# Side-chain replacements in a minibinder against a Cache domain-containing protein

The starting design was a 64-residue minibinder with two helices joined by a loop, modelled against a Cache domain-containing protein from Pseudomonadota. None of these binders was made or tested, and every structure and binding effect is a prediction.

Target sequence: MKRSLLAGACALALLVSPVAANEFEAPLKELANSEIIAIAAAPEVIAAVKAQNAETAGYDQATIDAADATWREEVSASSSPMIDAVLARPASSFLAAKKDGSSGLYTEIFVMDAKGLNVAQSDVTSDYWQGDEAKWQETYGKGADSLHLSDVELDESSQTYQSQVSVPVVDENGDVIGALTVGVNVEYLMM

Starting design: QNLSREEKEALVKKLAGMRMKELLSEQAQQDKEEKGGEEGDKITHEQLSKIMRQTKAEMRKIMQ

The binder's first helix laid K13, M20, K21 and L24 across target Y161 and the stretch from V186 to M191. Its loop ran beside target V152 and E153. On its second helix, H45, L48, S49, M52, R53 and K56 faced target residues A20 to E25, with H45 also reaching target L149 and S150.

Each candidate was compared with the parent sequence, meaning the best design up to that point. Replacements always refer to binder positions.

## Candidate 1: I43→N

Loop residue I43, replaced here by asparagine, shared a backbone hydrogen bond with target V152 and rested against V152 and Y161. The predicted effect of I43→N was weaker binding. No reliable pose emerged, but a polar amide probably made a poor partner for the target's valine and aromatic ring.

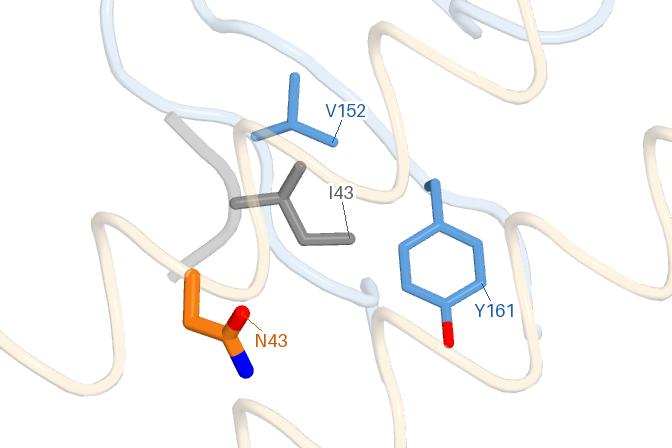
I43→N laid onto the parent's pose, with the old side chain gray, the new one orange, and target V152 and Y161 blue. Each close-up shows one of several predicted models, with close polar atoms joined by dashes; only those that persist from model to model count as bonds in the text.

## Candidate 2: A28→G

A28, on the first helix, only grazed target Y161. Given A28→G, the binder was expected to bind worse, and it could not be placed with confidence. Glycine removes the methyl group and frees the backbone, so a less stable helix may have mattered more than that faint contact.

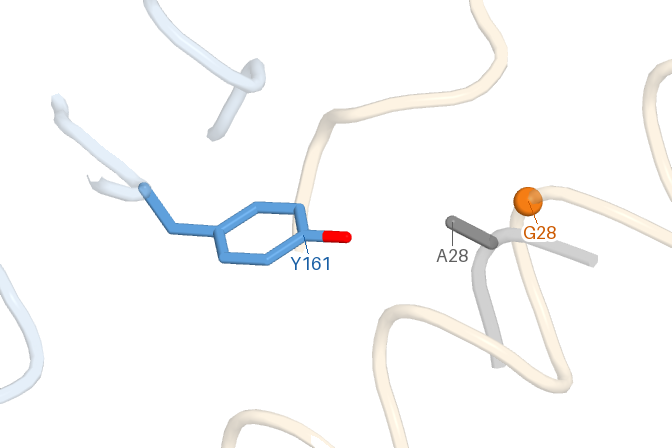
A28→G laid onto the parent's pose, beside target Y161.

## Candidate 3: K21→V, T44→H and R53→N

K21, on the first helix, hydrogen-bonded to the backbone of target Q159 and lay against E187. Loop residue T44 brushed target D151, while R53, on the second helix, touched target E23. With K21→V, T44→H and R53→N, the modelled association seemed to deteriorate, leaving no dependable pose. Removing positive charges near the target's glutamates was a plausible cost, though no single replacement could be blamed.

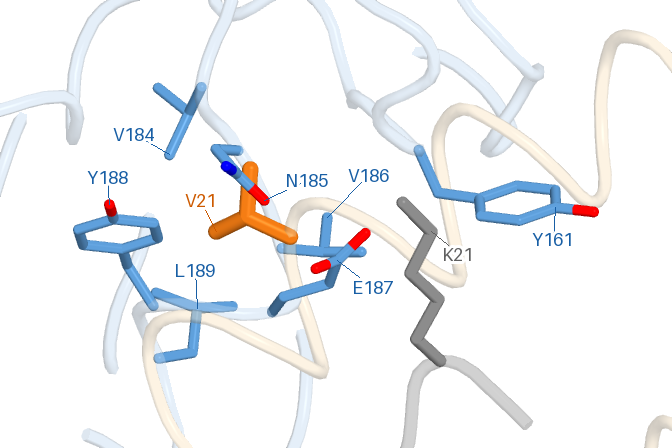
K21→V laid onto the parent's pose, near target Y161, V186 and E187.

## Candidate 4: I43→L

This candidate put leucine in the loop, where isoleucine met target V152 and Y161. Carrying I43→L, the binder formed a predicted interaction weaker than that of the parent sequence. Its placement was uncertain. Since both leucine and asparagine fell short, the position seemed to need isoleucine's shape, branched next to the backbone, as well as its nonpolar character.

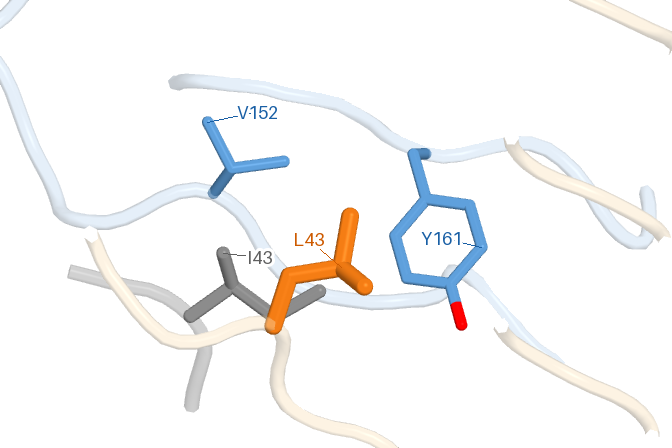
I43→L beside target V152 and Y161.

## Candidate 5: M20→A

M20 reached from the first helix to target V186 and M190, and alanine cut it back to a methyl group. In short, M20→A pushed predicted binding downward. There was no trustworthy pose to inspect, but alanine was probably too small to cover this hydrophobic patch.

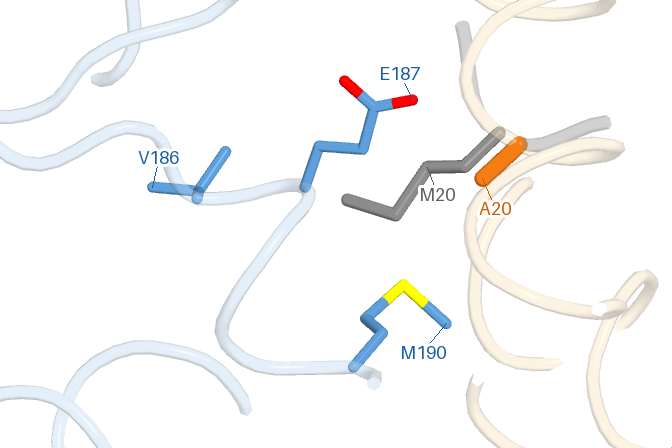
M20→A facing target V186, E187 and M190.

## Candidate 6: S49→H

S49, on the second helix, sat against target A21 and hydrogen-bonded to the target backbone at A20, A21 and F24. The computed effect of S49→H was that binding weakened. The complex could not be modelled confidently. A small hydroxyl can tuck close to a backbone, where a histidine ring would likely be crowded.

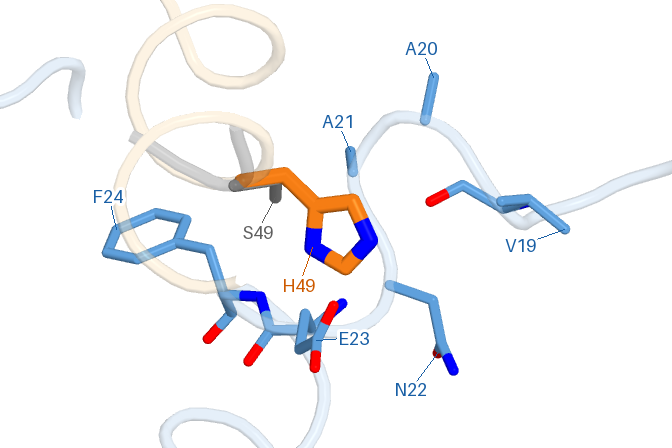
S49→H laid onto the parent's pose, beside target residues V19 to F24.

## Candidate 7: M20→F

Here phenylalanine replaced the methionine lying on target V186 and M190. Given M20→F, the binder was predicted to bind far better, and this candidate became the parent sequence.

F20 kept both partners and added target E187. Elsewhere, binder H45 settled against target E25, while binder I43 and L48 lost their packing with target V152 and V186, respectively. A broad, rigid ring probably covered the patch more fully than flexible methionine, which also fitted the loss predicted for alanine.

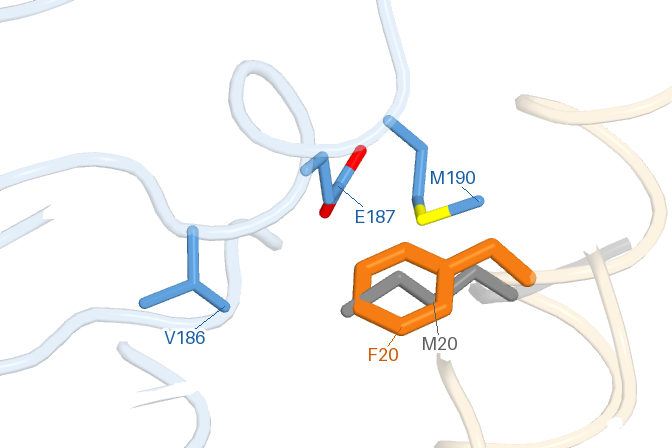
M20→F facing target V186, E187 and M190.

## Candidate 8: D41→T

Loop residue D41 made only glancing contact with target V152 and E153. With D41→T, the computed association seemed to worsen.

T41 had no lasting contact, and the binder shifted. Its A16 and F20 reached target M191 and F24, respectively, and its K42 formed a salt bridge with target E153. However, binder I43 lost its backbone bond to target V152 and its contact with Y161, and binder H45 left target F24. Aspartate may have helped hold the loop in register.

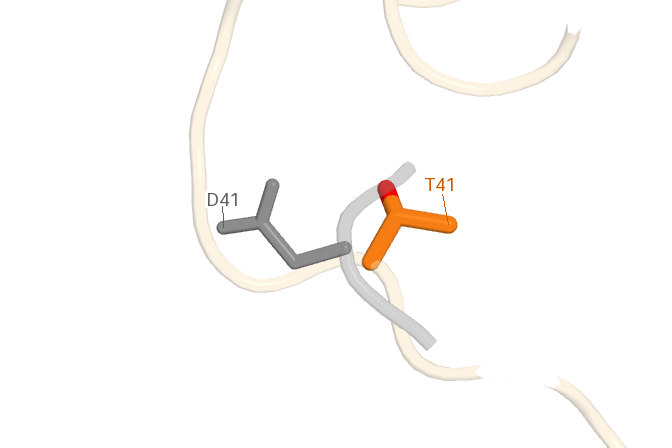
D41→T with the old binder laid onto the new pose and no target residue near enough to draw.

## Candidate 9: G17→P

G17 lay in the first helix, with no consistent target contact. Carrying G17→P, the binder formed a modelled interaction far weaker than that of the parent sequence. No convincing pose was found. Proline lacks a backbone amide hydrogen and can bend a helix, which this particular sequence may have been unable to accommodate.

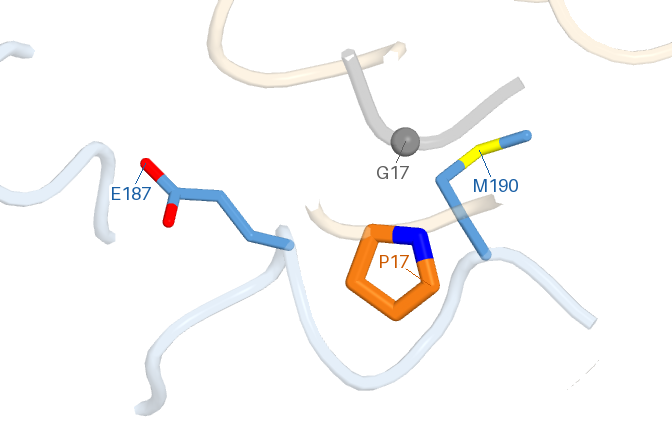
G17→P near target E187 and M190.

## Candidate 10: F20→K, S25→I and I43→Y

On the first helix, F20 covered target V186, E187 and M190, and S25 skimmed target Y161. Loop residue I43 touched that same tyrosine and paired backbones with target V152. Together, F20→K, S25→I and I43→Y pushed predicted binding sharply downward, and the pose became unreliable. A charge on the hydrophobic patch and a bulky ring in the loop were both plausible causes, but the three effects could not be separated.

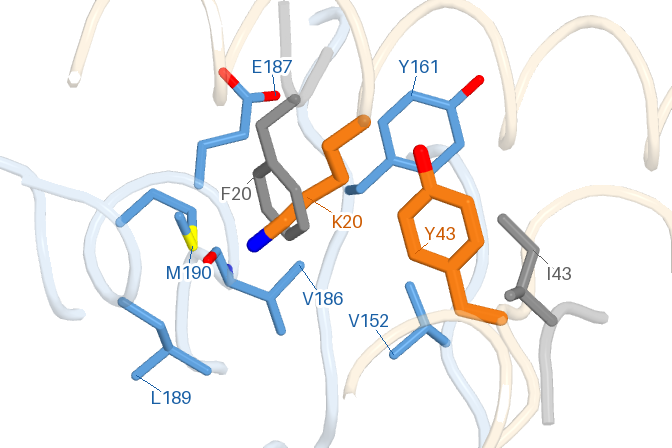
F20→K and I43→Y laid onto the parent's pose, near target V152, Y161, V186 and M190.

## Candidate 11: T44→N, H45→W and L48→W

Loop residue T44 lightly touched target D151. H45, early in the second helix, nestled among target F24, E25 and L149 to D151, hydrogen-bonding to E25 and the backbone of L149 and S150. Binder L48 met target F24 and V152. The expected effect of T44→N, H45→W and L48→W was much weaker binding. No pose was reliable. Two tryptophans may have overfilled the site and disrupted the histidine's hydrogen bonds, although none of these replacements was tried alone.

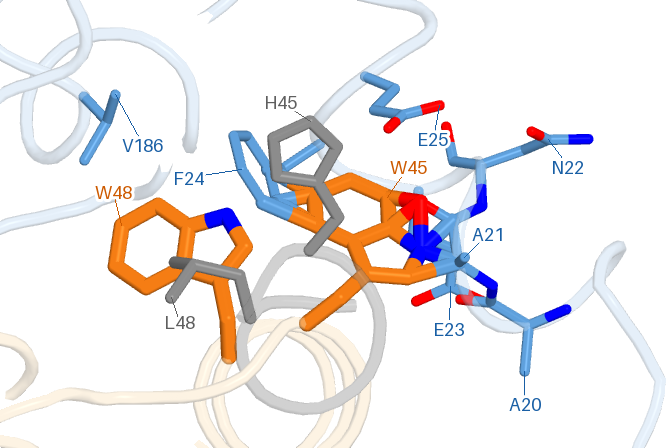
H45→W and L48→W near target F24, E25 and V186.

## Candidate 12: E46→R

E46, on the second helix, leaned on target A20. Given the charge reversal E46→R, the binder was predicted to bind far worse. R46 still touched target A20, so the contacts did not explain the drop. Repulsion from nearby target R3 was one possibility.

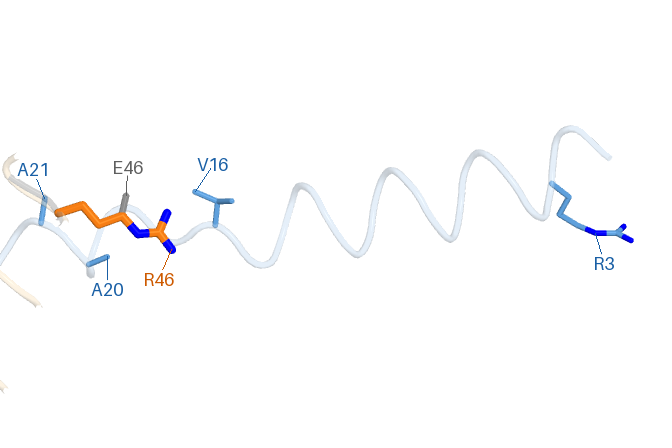
E46→R near target R3, V16, A20 and A21.

## Candidate 13: L48→A

L48 extended from the second helix to target F24 and V152. With L48→A, the modelled association seemed to improve, and the replacement joined F20 in the parent sequence.

A48 touched only target F24. Binder I43 regained its packing with target V152, while binder A16 and S25 met target M190 and Y161, respectively. Binder F20 let go of target E187, binder E46 left target A20, and binder S49 lost its bond to the target A21 backbone. The smaller side chain perhaps allowed the loop and first helix to seat more comfortably.

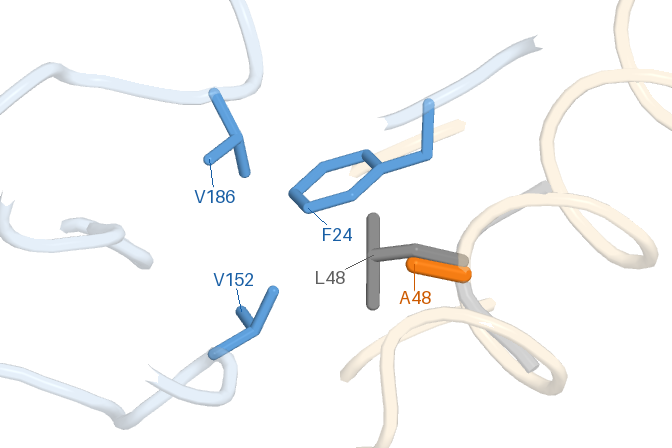
L48→A beside target F24, V152 and V186.

## Candidate 14: G17→P, A28→L and R53→I

In this parent sequence, G17 grazed target E187 and M190, A28 grazed target Y161, and R53 lay against target E23 in a salt bridge. Carrying G17→P, A28→L and R53→I, the binder formed a predicted interaction stronger than its parent's. All three replacements were carried forward.

P17 rested on target M190 and M191, L28 reached target L154, and I53 stayed against target E23 without the salt bridge. Binder F20 and E46 recovered target E187 and A20, respectively. Binder S25 traded its packing with target Y161 for a hydrogen bond from its own backbone, and binder K13 left target M191.

Added nonpolar contact may explain the gain, but the credit belonged to the group. Proline alone had fared far worse in candidate 9, so its effect apparently depended on A48, the accompanying replacements, or both.

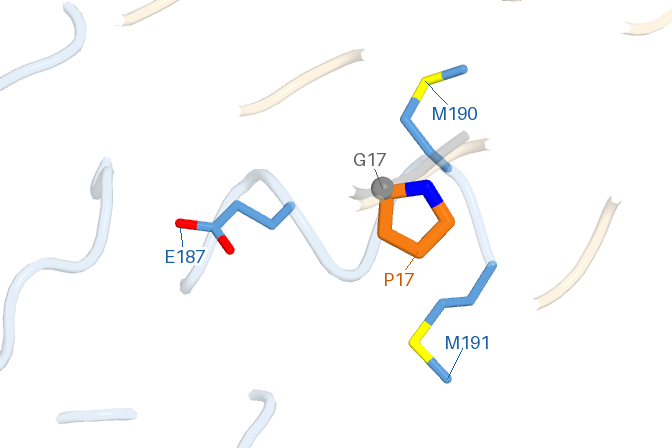
G17→P near target E187, M190 and M191.

## Candidate 15: D41→R

Arginine replaced loop residue D41, which still only skirted target V152 and E153. Essentially, D41→R moved predicted binding neither up nor down, and the parent sequence stayed. R41 made the same faint contacts. Negative charge therefore seemed dispensable here, and threonine's earlier cost may have come from its branched shape.

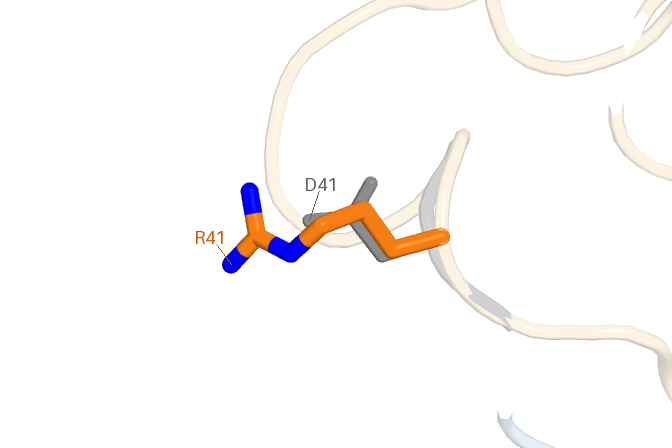
D41→R, with no target residue close enough to show.

## Candidate 16: Q30→R

Q30, on the first helix, had no regular partner on the target. The computed effect of Q30→R was that binding stayed about the same, so it was not kept. R30 found no partner either, suggesting that the position lay outside the interface.

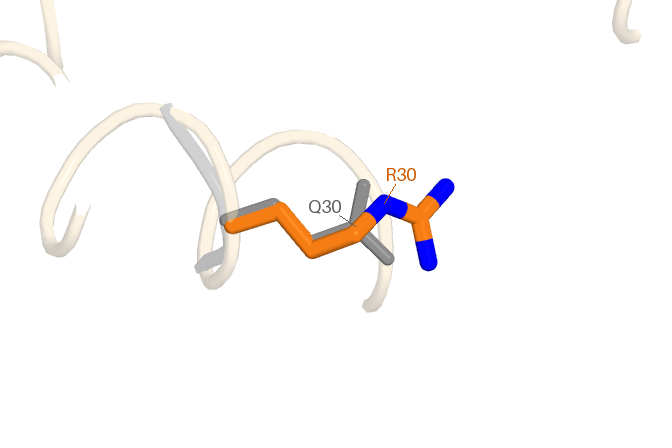
Q30→R, with no target residue within drawing range.

## Candidate 17: I53→V

I53, on the second helix, lay against target E23. Given I53→V, the binder was expected to bind much as before, and isoleucine was retained. V53 preserved the contact, although the backbone of binder S25 lost its bond to target Y161. Isoleucine's extra carbon apparently contributed little.

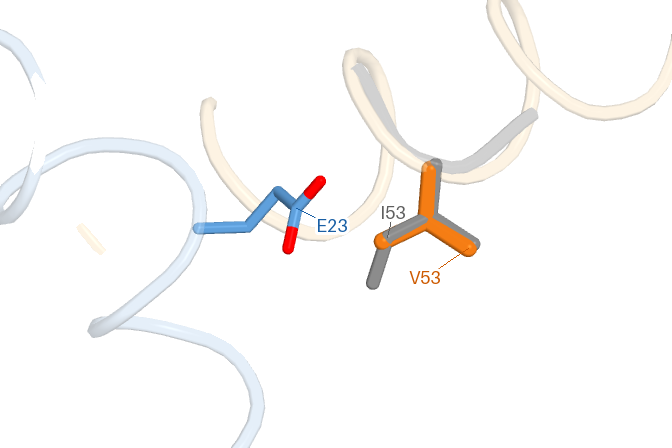
I53→V beside target E23.

## Candidate 18: H45→Y

H45 fitted among target F24, E25, L149 and S150, hydrogen-bonding to E25 and the backbone of the latter two. With H45→Y, the predicted association deteriorated greatly.

Y45 kept target F24 and E25, including the hydrogen bond, and its backbone bonded to target D151, but it lost target L149 and S150 entirely. Binder K42 gained a salt bridge with target E153, and binder E46 left target A20. Histidine's compact ring, with two nitrogens, probably linked the target's helix and loop in a way tyrosine could not.

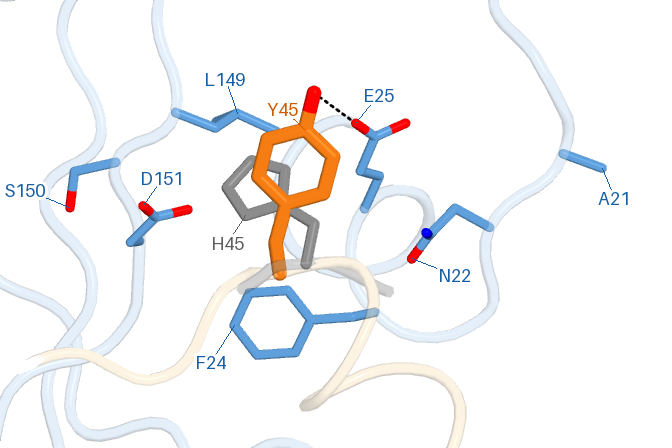
H45→Y among target F24, E25, L149, S150 and D151.

## The best design: G17→P, M20→F, A28→L, L48→A and R53→I

Candidate 14 ranked highest and was predicted to bind far better than the starting design.

Final sequence: QNLSREEKEALVKKLAPMRFKELLSEQLQQDKEEKGGEEGDKITHEQASKIMIQTKAEMRKIMQ

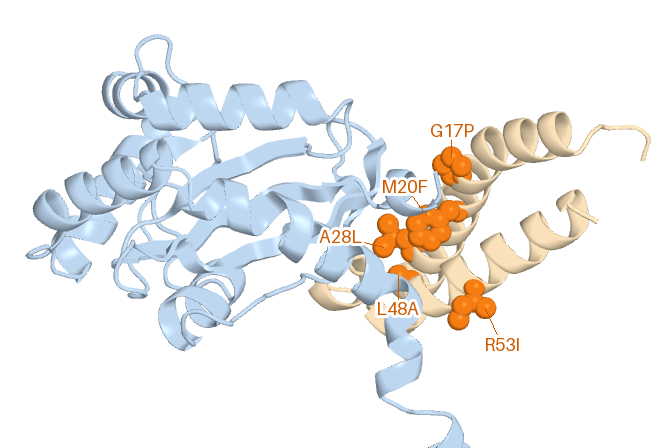
The final complex, with the target pale blue, the binder pale orange, and side chains that differ from the start as orange spheres.

## What this target wants from a binder

On the binder's first helix, the predictions favored a large hydrophobic side chain at position 20, with phenylalanine the best tried against target V186 and M190. Binder K21 paired with target E187, and binder L24 covered target Y161. Binder P17 and L28 were favored only as a group with I53, in a sequence already carrying A48.

In the loop and second helix, the models preferred isoleucine at 43 against target V152 and Y161, histidine at 45 to join target E25 to the L149 and S150 backbone, and small residues at 48 and 49, namely alanine and serine. Binder M52 and K56 spanned target E23 and M190 but were never varied. Arginine at 30 or 41 and valine at 53 made little difference.

The predictions argued against alanine at binder position 20, glycine at 28, threonine at 41, asparagine or leucine at 43, a larger ring at 45, arginine at 46, histidine at 49, and proline at 17 without its supporting replacements. Overall, they favored broad nonpolar coverage around target M190 and compact side chains where the binder met the target's backbone.